Side-chain changes in a minibinder against bacterial YebG

The surface of YebG covered by the binder consisted of the target's N-terminal strand, the turn that follows it and one face of a nearby helix. The strand presented exposed backbone and several valines, while the helix carried a row of acidic side chains. The binding effects described here were all computed, as were the structures, and none was measured.

Target sequence: MAVIVKYVVVRDGVEKMTFTTKKEADAYDKMLDIAENLNGFIGASGLELSDETLEGLSMYLAENRDQVSAILKGASPRPKAEEPAVEAPEKPAKKAASAKTPRATKKKA

Starting sequence of the 87-residue binder: GNEYIIELSKNAKIIITDEEIIIIHKGIKYIIDLEPGKTYTIYIYEDKEKYEVGFLLYKDDKLAERIGYKESYKYPRQKIEIEVENN

Backbone model:
Amino acid sequence: MAVIVKYVVVRDGVEKMTFTTKKEADAYDKMLDIAENLNGFIGASGLELSDETLEGLSMYLAENRDQVSAILKGASPRPKAEEPAVEAPEKPAKKAASAKTPRATKKKA
Amino acid sequence: GNEYIIELSKNAKIIITDEEIIIIHKGIKYIIDLEPGKTYTIYIYEDKEKYEVGFLLYKDDKLAERIGYKESYKYPRQKIEIEVENN
């Protein structure tokens, strides 16, 4: 018997995006969290921004947060296409090698 | 067969196999047997202030399990859809 697994990111009851891997869903979920935090931060600026502009700006910054971080540290903004292979050193993800097996007895469909 | 392991926190983990869904929540293991041709949906709720996770599990469109869920959780953060092939 085979299963098909889909991961859906949701906000305020609305399905935002569907992915086939948890890693992609988590990355998008995190980007949305950052956008939400930026929305609140910029909204407190005292600038008169429409909700549309505030949301769009927050999303843009969240989507490009690596470049934004570099800018905040004093780097000049540069096109991303210049660096072909960030050999992201794959930090070993902590795999839950869980040794504990608490028994759970509830099973009902 | 594939095995899907989803770790949500120290106290919340989901394991999906060809035959079952296992949810481990605060040391308690919940096992849901998969039926061919059914779709299972796990809604995942988080309270970031209390570092808590809760679940609602549906079999097709009927609620089958409520695990650590509180009504104060308004909206899920993610959902996982599991479609089981027919035999």

The binder's C-terminal strand ran antiparallel to the target's strand, with backbone hydrogen bonds extending from binder Arg77 and target Val10 to binder Glu85 and target Ala2. Each mutant was made from the baseline, the best design up to that point, and compared with it.

The first mutant was p.Glu65Leu/p.Gln78Lys. Binder Glu65 had no lasting contact with the target, whereas Gln78 lay against target Val9 and Asp29 and hydrogen-bonded to Asp26 and Asp29. Its predicted association was strongly disfavored relative to the baseline. No reliable binding arrangement emerged. Lysine might seem suited to an acidic helix, but it is longer than glutamine and cannot accept hydrogen bonds, so it may have fitted poorly. An effect of Leu65 could not be excluded.

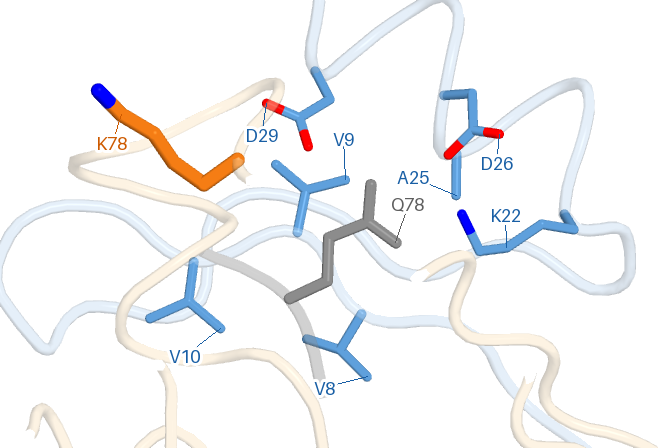
The p.Gln78Lys change overlaid on the earlier design's pose near target Val9, Asp26 and Asp29, with the old side chain gray, the new one orange and target residues blue. Here and below, any dashes link polar atoms that lie close in one sampled model; some don't hold up in repeat predictions, and the text doesn't count them.

The change p.Glu81Ile replaced a binder residue that paired with the backbone of target Lys6 and sat near the like-charged Glu15. The computed verdict was improved binding, and this mutant became the baseline. Ile81 kept the backbone bond and rested against target Val8. The gain probably came from exchanging charge repulsion for a nonpolar contact, using a branched side chain well suited to a strand.

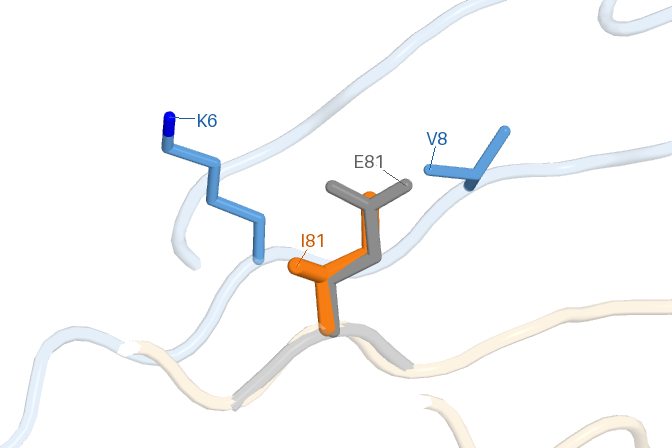
The p.Glu81Ile change beside target Lys6 and Val8.

In p.Lys79Glu/p.Glu85Ala, both changes lay on the pairing strand. Binder Lys79 had backbone and side-chain contact with target Val8 and a salt bridge to Glu15, while Glu85 paired with and touched Ala2. What this mutant did to predicted binding was essentially nothing, and it was not kept. Both backbone bonds survived, as did the contact with Ala2. Glu79 now faced a like charge in Glu15 but also reached Val10, which may have offset the lost salt bridge.

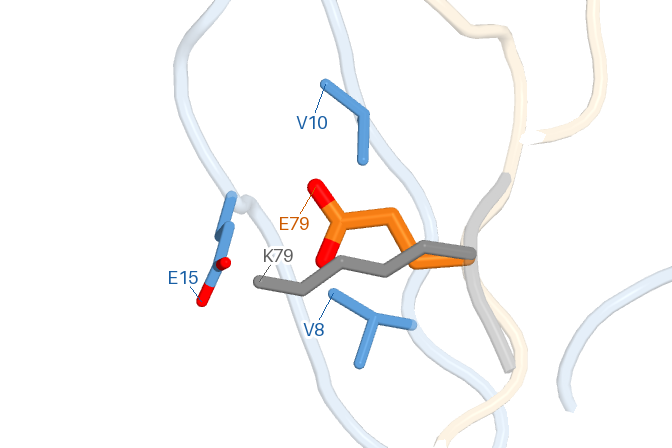
The p.Lys79Glu change with target Val8, Val10 and Glu15.

The mutant p.Tyr75Lys/p.Arg77Trp altered the start of that strand and the preceding loop. Binder Tyr75 covered target Asp12 and Gly13, and Arg77 paired with Val10 and formed salt bridges to Asp29 and Asp33, despite lying near Arg11. In the model it behaved as a severely compromised binder. Lys75 touched only Asp12, and Trp77 retained only the backbone bond. Losing the charge pairing with the helix was a likely cause, although the two changes were not separated here.

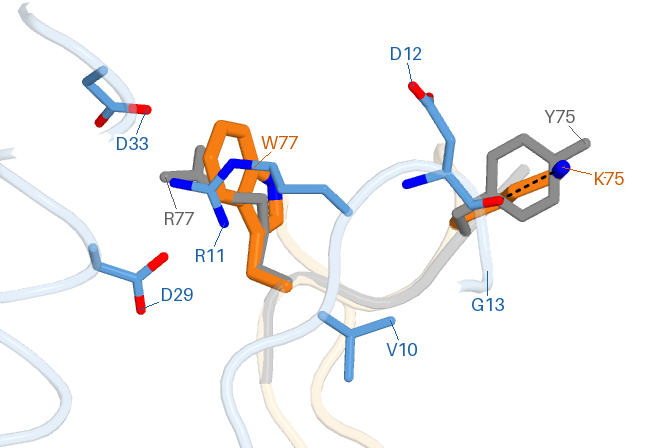
The p.Tyr75Lys/p.Arg77Trp changes among target Val10, Asp12, Gly13, Asp29 and Asp33.

Next, p.Asp18Glu/p.Ile82Asp was built from the baseline, in which binder Asp18, in a loop, touched target Met1 and Ile82 lay against Val3. It was predicted to be by far the weaker binder. The complex could not be modelled with confidence. Aspartate favors strands poorly and is costly to bury against a valine, making Asp82 the more plausible cause, though Glu18 was not tested alone.

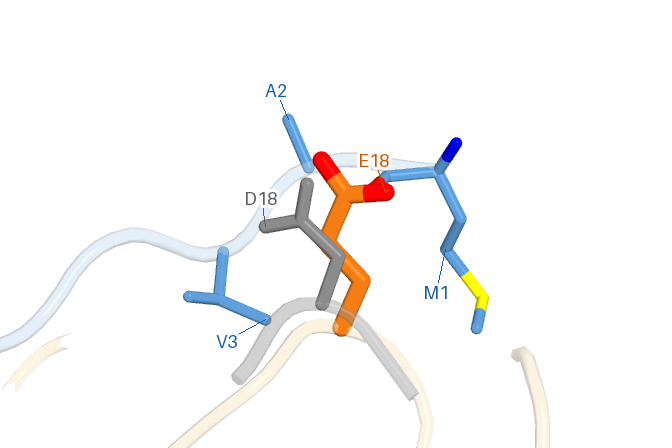
The p.Asp18Glu change overlaid on the earlier design's pose near target Met1, Ala2 and Val3.

The pair p.Ile6Met/p.Ile16Leu concerned the binder's first two strands, where Ile6 met target Tyr7 and Lys22, and Ile16 met Val5. With these changes, affinity was expected to fall. Met6 kept only Lys22, while Leu16 still reached Val5. Elsewhere, binder Tyr4 lost Val5, Gln78 lost Val9 and Ile82 gained Val5. Replacing two side chains that branch close to the backbone may have unsettled this nonpolar cluster.

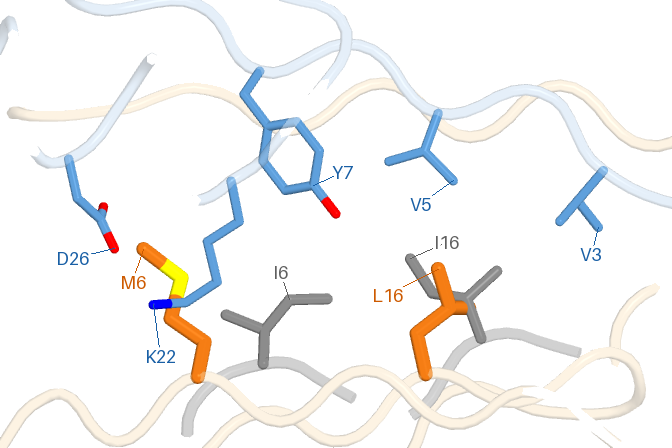
The p.Ile6Met/p.Ile16Leu changes near target Val5, Tyr7 and Lys22.

In p.Glu19Ala/p.Ile82Val, binder Glu19 had only grazed target Met1, and Ile82 had contacted Val3. The mutant's modelled association was on par with the baseline, which was retained. Ala19 remained marginal and Val82 still met Val3, suggesting that a smaller branched, nonpolar residue sufficed there.

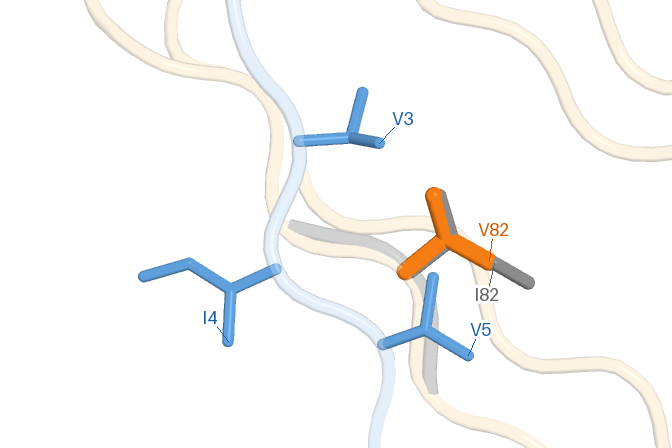
The p.Ile82Val change beside target Val3, Ile4 and Val5.

The single change p.Ile6Val shortened the binder side chain that touched target Tyr7 and Lys22. The verdict was unchanged predicted binding, so the baseline stood. Val6, like Met6, contacted only Lys22. Losing Tyr7 at this position therefore seemed insufficient to explain the earlier decline, which more likely reflected methionine's shape, Leu16 or both.

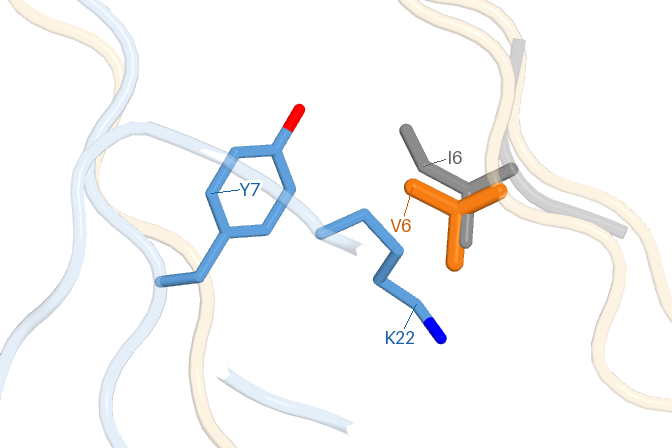
The p.Ile6Val change with target Tyr7 and Lys22.

Taken alone, p.Arg77Trp replaced the binder arginine that bridged to target Asp29 and Asp33. Its computed effect was to reduce binding. Trp77 kept the backbone bond to Val10 and leaned on Asp29, but the salt bridges were gone, as was the hydrogen bond from binder Gln78 to Asp29. A neutral ring apparently could not replace a positive charge here. The decline was smaller than with Lys75 also present, implying that the loop change had added to it.

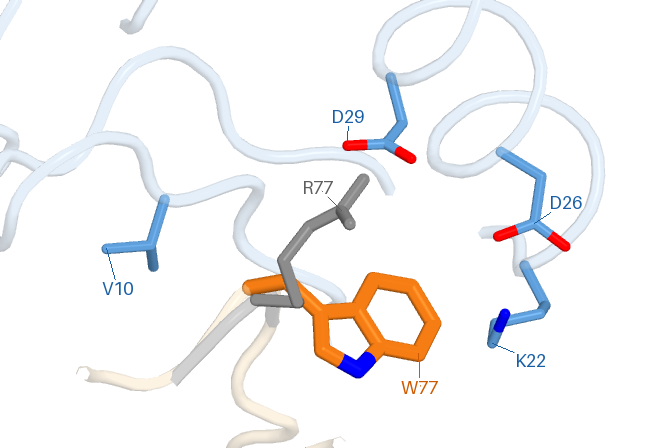
The p.Arg77Trp change, with the old binder overlaid on the new pose, near target Val10, Asp26 and Asp29.

The mutant p.Tyr75Ile/p.Arg77Ile removed the binder's ring over target Asp12 and Gly13 together with its arginine facing the acidic helix. It behaved, by prediction, as a much poorer binder. Ile75 touched Asp12, and Ile77 scarcely reached Val10, with neither backbone bond nor salt bridges. Binder Lys48 also lost its salt bridge to Asp33, and Gln78 lost Val9 and its bond to Asp26. This whole end of the interface appeared to loosen, plausibly for want of the arginine.

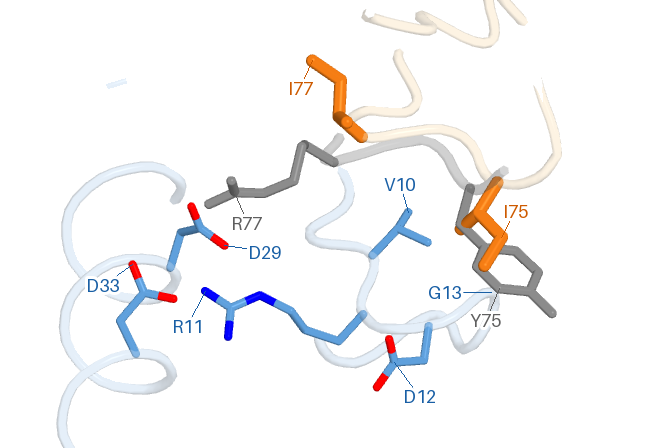
The p.Tyr75Ile/p.Arg77Ile changes among target Val10, Asp12, Gly13, Asp29 and Asp33.

The mutant p.Asp18Thr/p.Tyr75Asn altered binder loops at opposite ends of the site, where Asp18 touched target Met1 and Tyr75 covered Asp12 and Gly13. It was predicted to be the stronger binder and became the baseline. Thr18 still touched Met1, and Asn75 touched only Asp12, so the contacts did not explain the gain. An uncharged neighbor may suit methionine, and asparagine often suits loops, but neither change was isolated.

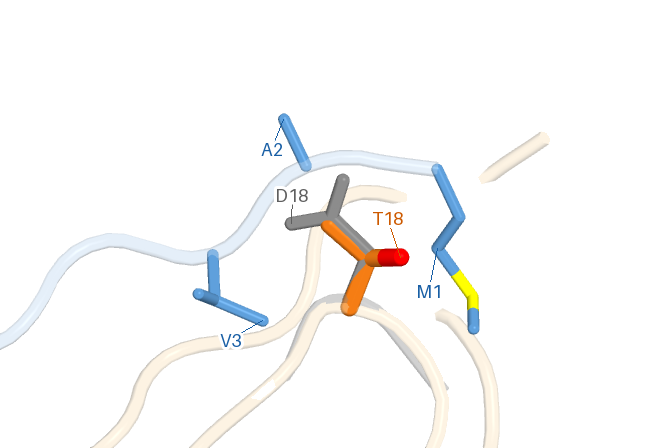
The p.Asp18Thr change near target Met1, Ala2 and Val3.

In p.Ile44Leu/p.Glu85Phe, binder Ile44, on the fifth strand, had made no persistent target contact, and Glu85 had paired with and touched Ala2. Affinity was expected to rise with these changes, and both were carried forward. Leu44 brushed target Lys22, while Phe85 kept the backbone bond and settled against Ile4. Covering that nonpolar side chain with a ring could have helped, although Leu44 may also have contributed.

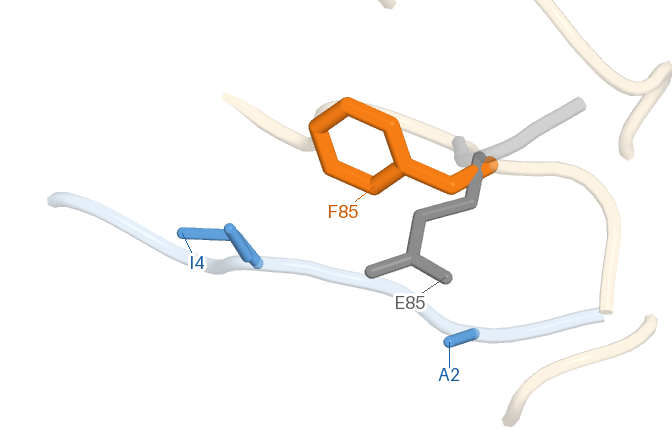
The p.Glu85Phe change, with the old binder overlaid on the new pose, beside target Ala2 and Ile4.

The change p.Lys79Glu was then made alone, reversing the charge of the binder residue that met target Val8 and bridged to Glu15. Predicted association was level with the baseline, and Lys79 stayed. Glu79 kept its backbone bond, shifted its side-chain contact to Val10 and lay near Glu15, while binder Tyr4 gained Val3. The salt bridge appeared dispensable, perhaps because exposed charges are screened by water.

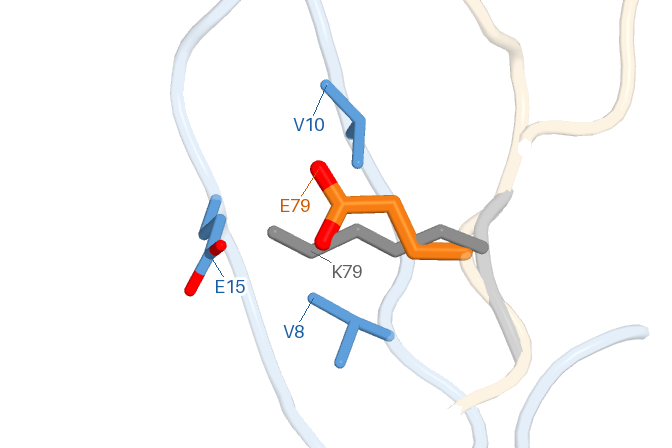
The single p.Lys79Glu change with target Val8, Val10 and Glu15.

In p.Leu44Tyr/p.Lys48Glu, binder Leu44 had lightly touched target Lys22, and Lys48, in a loop, had formed a salt bridge to Asp33. The modelled verdict was reduced binding. Neither new residue held a contact with the target. Turning a positive charge negative beside the acidic helix was a likely cause, though the bulkier Tyr44 may have shared responsibility.

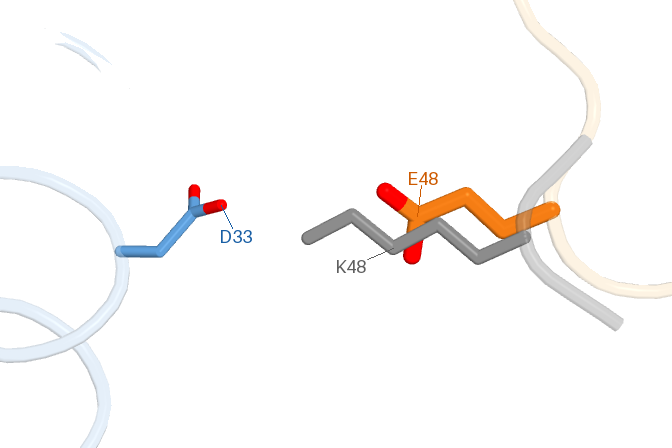
The p.Lys48Glu change with target Asp33.

The pair p.Ile5Gln/p.Lys13Tyr replaced residues on the binder's first two strands that had no regular contact with the target. It did essentially nothing to computed binding and was not adopted. The new side chains likewise stayed clear of the interface, which probably explained the indifference.

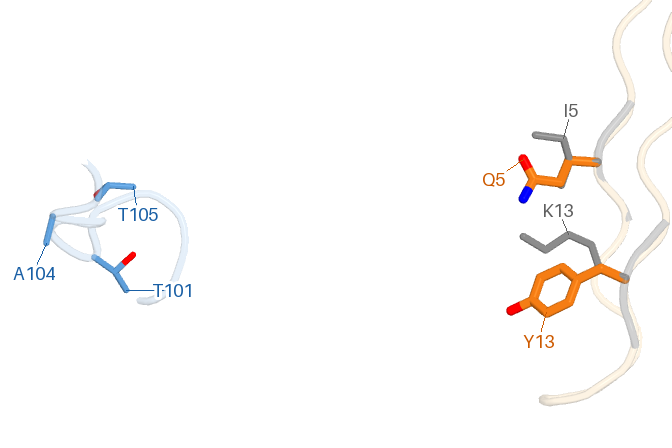
The p.Ile5Gln/p.Lys13Tyr changes, drawn with target Thr101, Ala104 and Thr105.

The mutant p.Tyr4Glu/p.Phe85Lys exchanged two binder rings for charges, Tyr4 having rested on target Val5 and Phe85 on Ile4. It behaved in the prediction as a binder equivalent to the baseline and was not kept. Glu4 touched and hydrogen-bonded to target Tyr7, while Lys85 retained the backbone bond and contacted Ala2 and Ile4. Lysine's long hydrocarbon stem may have stood in for the ring, and the new hydrogen bond may have offset any loss.

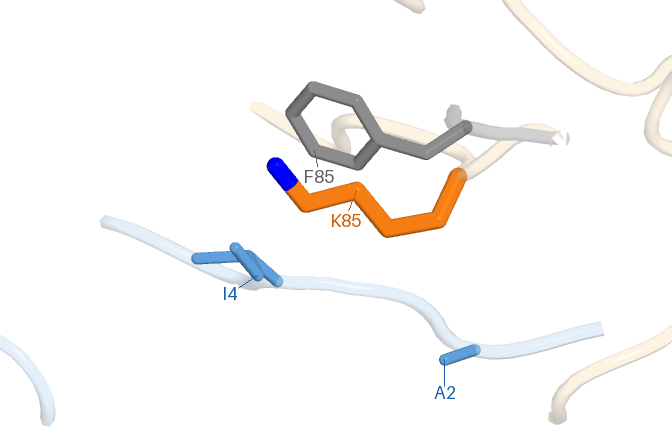
The p.Phe85Lys change beside target Ala2 and Ile4.

The best design overall carried p.Asp18Thr/p.Ile44Leu/p.Tyr75Asn/p.Glu81Ile/p.Glu85Phe. It was predicted to bind far better than the starting design, and its interface was modelled with confidence.

Final sequence: GNEYIIELSKNAKIIITTEEIIIIHKGIKYIIDLEPGKTYTIYLYEDKEKYEVGFLLYKDDKLAERIGYKESYKNPRQKIIIEVFNN

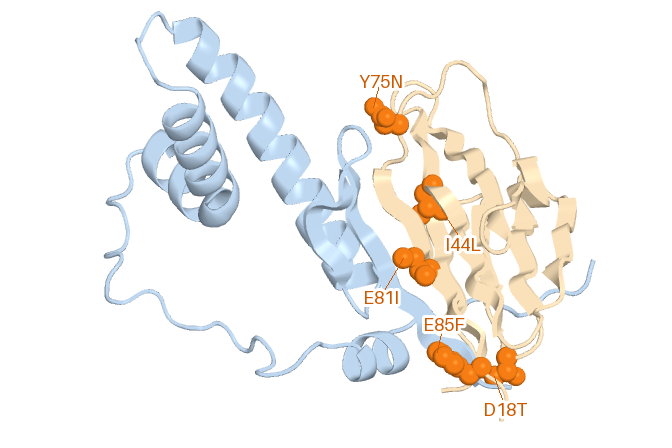
The whole final complex, with the target pale blue, the binder pale orange and side chains that differ from the start as orange spheres.

Taken together, the predictions favored a binder strand, residues 77 to 85, paired along the backbone of target Ala2 to Val10. Along it they favored branched, nonpolar side chains: isoleucine at 81 against target Val8, and isoleucine or valine at 82 against Val3. Isoleucine or valine at binder position 6, with Ile16, suited the neighboring patch. Toward the acidic helix they favored Arg77 and, on the evidence of paired changes only, Gln78 and Lys48. Position 79 accepted either charge, and 85 accepted several side chains, with phenylalanine or lysine reaching target Ile4. Thr18 with Asn75, and Leu44 with Phe85, were favored as pairs. The predictions argued against glutamate at 81 and nonpolar replacements for Arg77 and, less certainly, against acidic residues at 48 or 82, lysine at 75 or 78, and Met6 combined with Leu16.